# Mutating a nanobody against a bacterial urease complex component

Target, a bacterial urease complex component: MKKQKLISNQMEKHTIATKMQKTNLKSLSRFMQILDGSFPSGVFVHSFGLEPHILKEKVKDINSLKIYLENLIIDQYSKIEFVYVKKVYEALEKEKLNLVKKLDNELGTYLTFEFAKASRDIGQNYFAQIKNLASKDIVKEYFSLIENKFCIGNEIIVLSVMAFDMDICLEDFIVMWTKKNLINIAVTTLKISRIKPSEIQKMLFEIDEILEKFDYKNIKNKITNFNPLFEEIIFAHKNLEPKLFVT

Starting nanobody, numbered sequentially along the chain: QVQLVESGGGSVQAGGSLRLSCAASGSSFIFRTAGWYRQAPGKQRELVAAILPDGDTIYADFVKGRFTISRDNAKNTVYLQMNSLKPEDTAVYYCKALIKNRNSSGGGQDYWGQGTQVTVSS

In silico complex, binder last:
Amino acid sequence: MKKQKLISNQMEKHTIATKMQKTNLKSLSRFMQILDGSFPSGVFVHSFGLEPHILKEKVKDINSLKIYLENLIIDQYSKIEFVYVKKVYEALEKEKLNLVKKLDNELGTYLTFEFAKASRDIGQNYFAQIKNLASKDIVKEYFSLIENKFCIGNEIIVLSVMAFDMDICLEDFIVMWTKKNLINIAVTTLKISRIKPSEIQKMLFEIDEILEKFDYKNIKNKITNFNPLFEEIIFAHKNLEPKLFVT
Amino acid sequence: QVQLVESGGGSVQAGGSLRLSCAASGSSFIFRTAGWYRQAPGKQRELVAAILPDGDTIYADFVKGRFTISRDNAKNTVYLQMNSLKPEDTAVYYCKALIKNRNSSGGGQDYWGQGTQVTVSS
């Protein structure tokens, strides 16, 4: 009885882990391909709307780079991008395609002009490469809306919809997407010449503590209109028009 | 094998109305997203209207409230009511639908109709 109960408990734990991870090995491999830095998404240039001179102002050394990236997760991604991804997953599960359309077309109103432009451009590049890889009907239907110009095709919306198509859970997508962006931003700072590549790799390992400890169950359902990181970036751009960033 | 059959096209004077129908053959199929496209000579095919899986509708800007898309699930038929027709609405109209076998766990497939001519004379 004791041996049979122990074996049953081990099989149950292994089955749960297999359901969550091993049944997704193909999806993991394919999504790593899509997120790879060599994927033809256009993300290589001025990643995610951040101008190099803004990074130069905010990033002086490896410690300030780490603080900048930590703040990006805590003060922006968790309040805007993660909220949108959660809502996209929920809408797809309920087959509410018009809600996915609304979320896609609305996202840019919470971003600066340069972030919104990068989101559209990179998103369209991803769409062009992946549009024929979709398997789920709701994902094919969303991609059709992008093709017919009813959806903008913002980068995080396109990628989260593709992750859903591949049965990648919300938490795994958020971690992979966030890490991809952190890597791209950090590599861009190598042009500053004071930060060594080995320091970047160590720092990126250290930031994983934030992603591991993040409370994915309590992602907000509501976007705040305030983002100190975005407001600081806007004021640093002397050539930006002084219009409301929601335009 | 599913076939989409369009009907209801024809010639009408400006300001007139036409009702297009698109029926799927067979009783085991479900429309998911269905829509109407049009193509005028020398132009690219463009989406006119679509009805989404949840029943919501979308329309191209040039429709301006003149057209209404609807669906009858019992008949596996999608309709486009076209009112206040203009000469620039002259085109071949195509039905497109993502259609799923009611009994299948697999994904649906896109199907196109052969097209129906709409001609609006001034």

All structures here are computed, so every effect on binding is a prediction rather than a measurement.

Round 1. With I58E/L98Y, predicted affinity falls far below that of the starting nanobody, our initial reference. Binder Glu58 trades isoleucine's packing against target Lys101 and Leu145 for a salt bridge to Lys101, while Tyr98 adds a hydrogen bond to target Asp137. The pose shifts, and binder Arg32 loses its salt bridges to target Glu95 and Asp137. These losses may outweigh the new bonds.

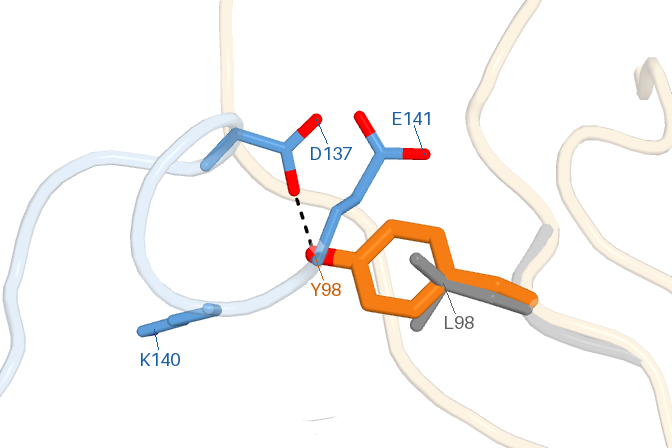
L98Y near target Asp137, Lys140 and Glu141 (blue), with the old side chain (gray) overlaid on the pose of the new one (orange). These views use one predicted model apiece and draw its polar contacts as dashes; the text counts only contacts that most of the models share.

Round 2. T33R/P53R is predicted to impair binding severely. In the reference, binder Thr33 and Pro53 both lie against target Glu141, with Thr33 making two hydrogen bonds to it. The variant cannot be placed reliably; two arginines may be too bulky here despite their complementary charge.

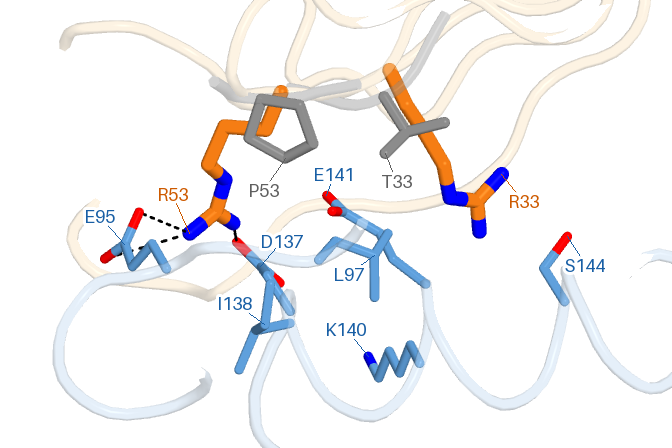
T33R/P53R amid target residues including Glu95, Leu97 and Glu141.

Round 3. Predicted affinity rises with A34S/G107N, which becomes the reference. In CDR3, binder Gly107 only grazes target Asp137, whereas Asn107 rests against Lys136 and Asp137 and hydrogen-bonds to the Ser135 backbone. Binder residue 34 has no consistent target contact in either form, so Asn107 is the likelier contributor, though it is not tested alone.

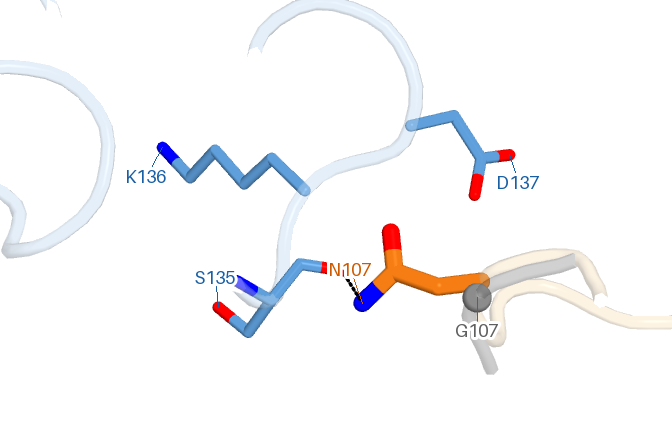
G107N beside target Ser135, Lys136 and Asp137.

Round 4. D54R/G108F is computed to be highly unfavorable. Beforehand, binder Asp54 skims target residues Glu95 to Asn98, and binder Gly108 makes backbone hydrogen bonds to target Asp137 and Lys140. The new arrangement is uncertain, but phenylalanine might prevent the close approach that glycine allows.

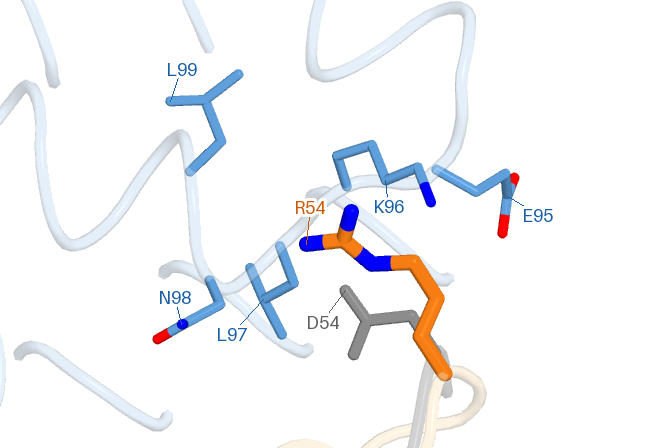
D54R overlaid on the reference pose, along target Glu95 to Leu99.

Round 5. R32S/K100P is predicted to destabilize the complex greatly. Serine cannot replace the salt bridges from binder Arg32 to target Glu95, Asp137 and Glu141. Binder Lys100 hardly reaches the target, but proline could distort its loop. Without a dependable model of the variant, both explanations are tentative.

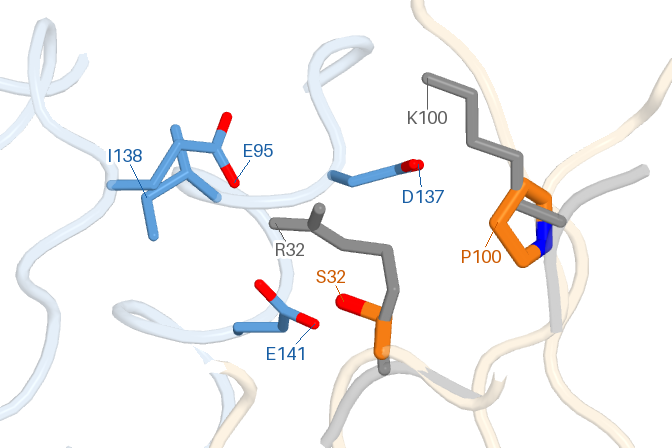
R32S/K100P overlaid on the reference pose, near target Glu95, Asp137 and Glu141.

Round 6. Predicted affinity is much lower for P53Y/D54N. Binder Pro53 sits against target Glu141, where tyrosine may lack room, while binder Asp54 has little contact to lose. No trustworthy pose emerges to test that reading.

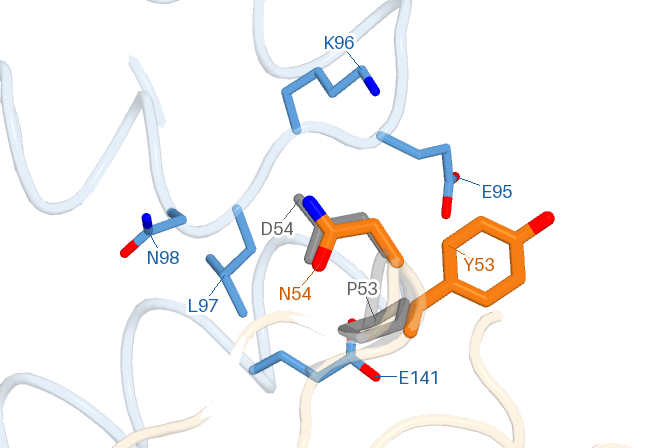
P53Y/D54N overlaid on the reference pose, near target Glu95 to Asn98 and Glu141.

Round 7. R32W alone sends predicted affinity sharply lower. Tryptophan in this CDR1 position merely leans on target Glu95, and all three of arginine's salt bridges vanish. Binder Thr33 also loses its backbone hydrogen bond to target Glu141, which now lies near the like-charged binder Asp110. A new bridge from binder Lys100 to target Asp137 does not compensate, suggesting that this acidic cluster needs positive charge at position 32.

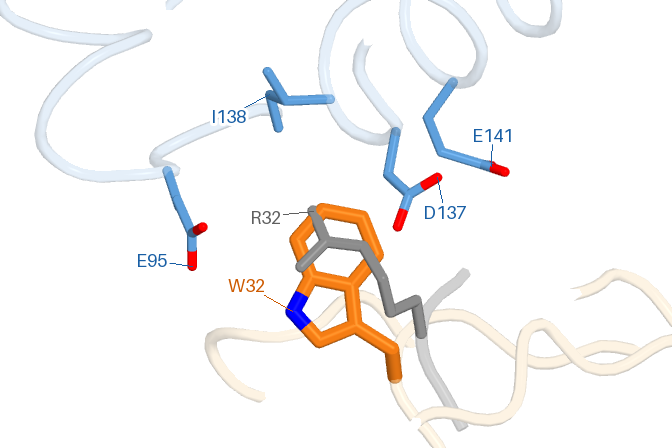
R32W with target Glu95, Asp137, Ile138 and Glu141.

Round 8. L98M is predicted to improve binding and is carried forward. In CDR3, methionine keeps leucine's contacts with target Asp137 and Glu141 and adds Lys140, while binder Asp54 settles against target Lys96. However, binder Asn107 loses its packing, and Gly108 its hydrogen bond to target Lys140. The flexible side chain may fit better, although these mixed contact changes do not establish why.

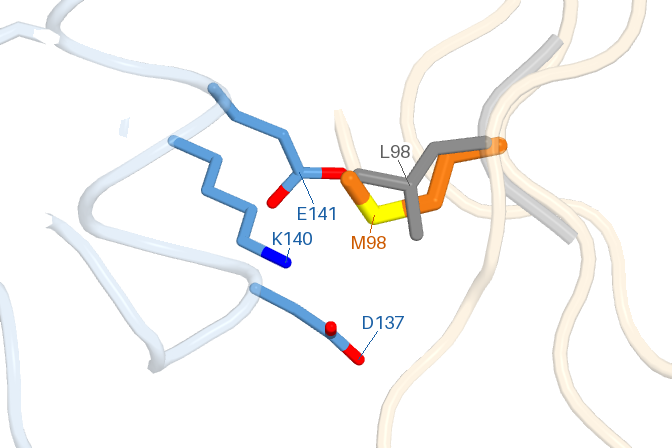
L98M beside target Asp137, Lys140 and Glu141.

Round 9. P53V/D54E is computed to be favorable and joins the reference. In CDR2, Val53 largely gives up proline's contacts with target Leu97 and Glu141. Binder Glu54 keeps aspartate's contact with target Lys96, adds Leu97, and hydrogen-bonds to the backbone of Leu97 and Asn98. Its extra methylene plausibly brings the carboxylate within reach of those amides, though valine's share is unresolved.

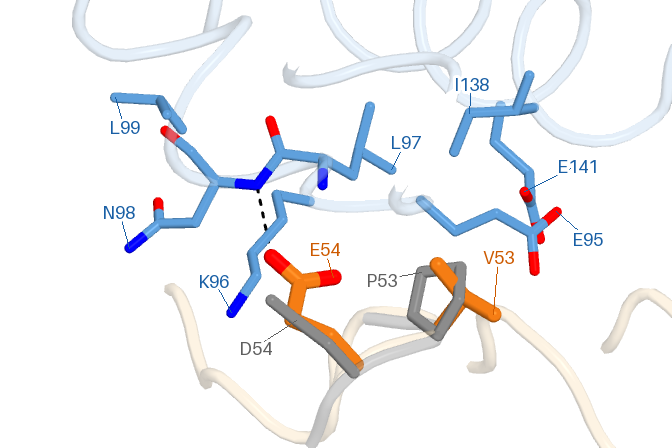
P53V/D54E near target Glu95 to Leu99, Ile138 and Glu141.

Round 10. M98L/N107P leaves predicted affinity essentially unchanged, so the reference stands. Binder Leu98 now touches the same target residues as methionine. Pro107 gives up the hydrogen bond to target Ser135, while binder Gly108 regains its bond to target Lys140, perhaps an even exchange.

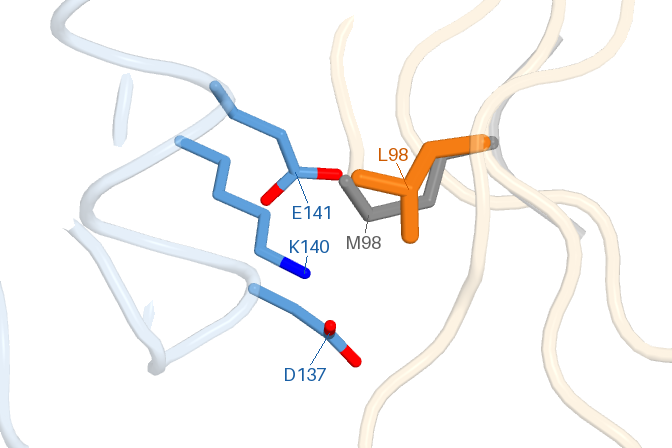
M98L beside target Asp137, Lys140 and Glu141.

Round 11. Predicted affinity falls steeply with R32Y/G108D. Tyrosine removes the charge behind binder Arg32's salt bridges, and aspartate adds an acid where binder Gly108 bonds to target Asp137. Lost attraction and added repulsion are both plausible, but the variant's placement is too uncertain to tell.

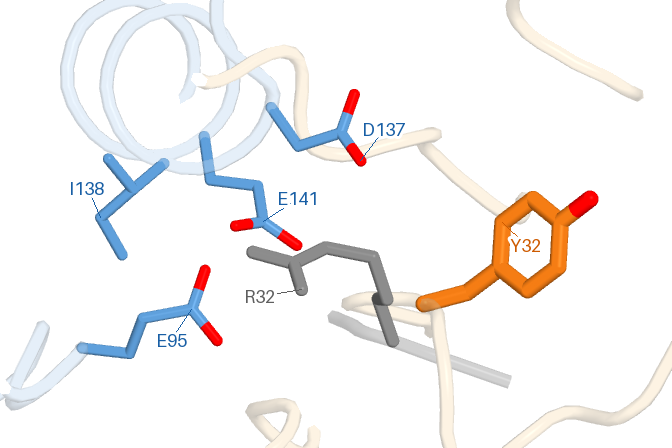
R32Y overlaid on the reference pose, near target Glu95, Asp137 and Glu141.

Round 12. L52Y/D56E is predicted to destabilize the complex markedly. Binder Tyr52 keeps leucine's contacts with target Leu97 and Asn98 and adds Leu145. Glu56 still touches target Asn98 but lacks aspartate's hydrogen bond to it. The larger side chains may spoil a close fit in CDR2.

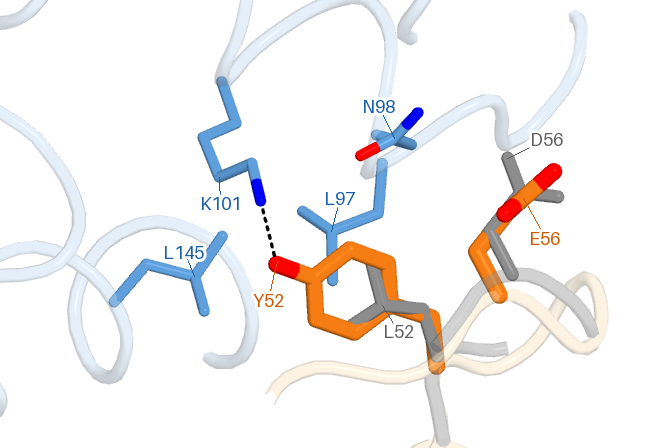
L52Y/D56E with target Leu97, Asn98, Lys101 and Leu145.

Round 13. For L52I/E54K, predicted affinity is lower. Binder Ile52 preserves leucine's contacts, but Lys54 lies against target Glu95, abandoning glutamate's backbone hydrogen bonds. Binder Asp56 also loses its bond to target Asn98. Lysine's charged tip cannot accept hydrogen bonds from backbone amides, which probably contributes.

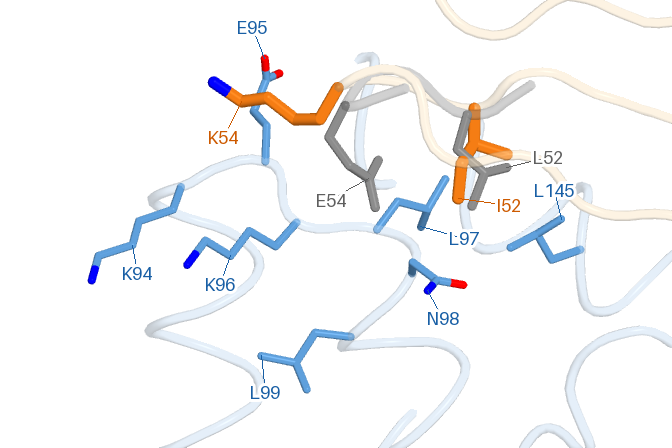
L52I/E54K near target Lys94 to Leu99 and Leu145.

Round 14. T33S/L52I is predicted to impair binding. Binder Ser33 retains threonine's hydrogen bonds to target Glu141, and Ile52 still meets target Leu97 and Asn98. The contacts leave this result unexplained.

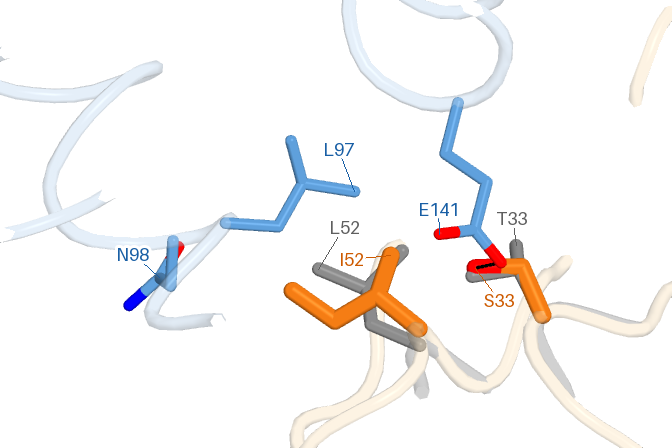
T33S/L52I near target Leu97, Asn98 and Glu141, with the reference overlaid on the new pose.

Round 15. V53H/N107K is computed to be unfavorable. Where binder Val53 only brushes the target, histidine hydrogen-bonds to the backbone and side chain of target Glu95. Yet binder Lys107 lacks asparagine's bond to target Ser135, and binder Asp56 loses its bond to target Asn98, possibly costing more than histidine gains.

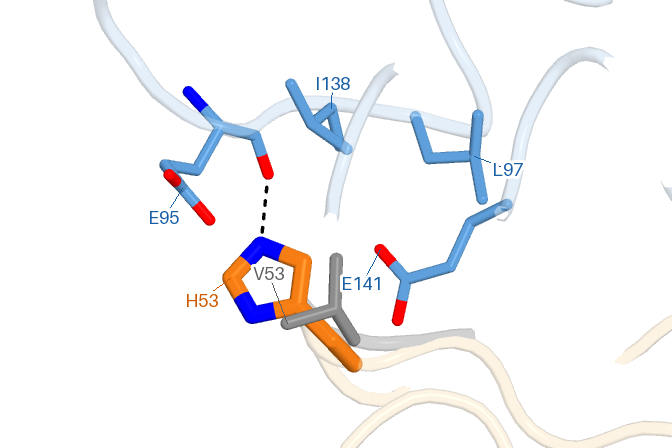
V53H with target Glu95, Leu97, Ile138 and Glu141.

The best design is the reference from round 9, carrying A34S/P53V/D54E/L98M/G107N. Its interface is confidently modeled, and its predicted affinity is far higher than the starting nanobody's.

Final sequence: QVQLVESGGGSVQAGGSLRLSCAASGSSFIFRTSGWYRQAPGKQRELVAAILVEGDTIYADFVKGRFTISRDNAKNTVYLQMNSLKPEDTAVYYCKAMIKNRNSSGNGQDYWGQGTQVTVSS

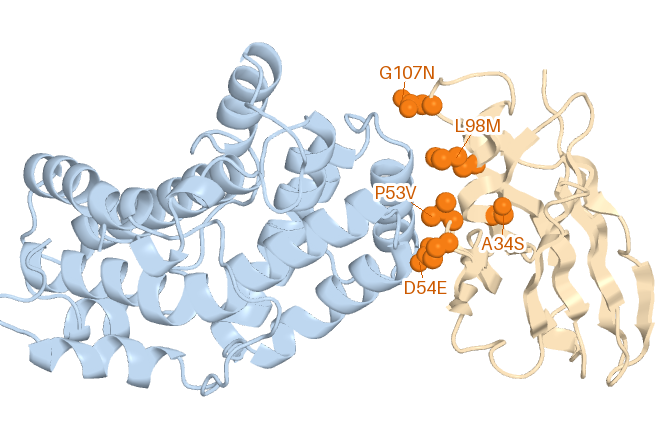
The final complex, with the target pale blue, the binder pale orange and the side chains changed from the start as orange spheres.

The predictions favor a binder anchored by Arg32 against the target's acidic Glu95, Asp137 and Glu141, with binder Thr33 also bonding to Glu141. In CDR2, they favor leucine at 52 against target Leu97, a compact residue at 53, glutamate at 54 to reach the target backbone, and the shorter aspartate at 56 for target Asn98. In CDR3, they favor flexible Met98 and small Gly108, with Asn107 bonding to target Ser135, although Leu98 paired with Pro107 does about as well. Binder Ile58 supplies hydrophobic contact with target Lys101 and Phe150. Framework Tyr37 and Leu47 meet target Asn148 but remain untested.

The clearest thing to avoid is replacing Arg32. Paired mutations also argue, less directly, against bulky residues at binder positions 33, 53 and 108, positive charge at 54, and even conservative swaps at 33, 52 and 56. An added salt bridge or hydrogen bond is not enough to raise predicted affinity here when established ones are lost along the way.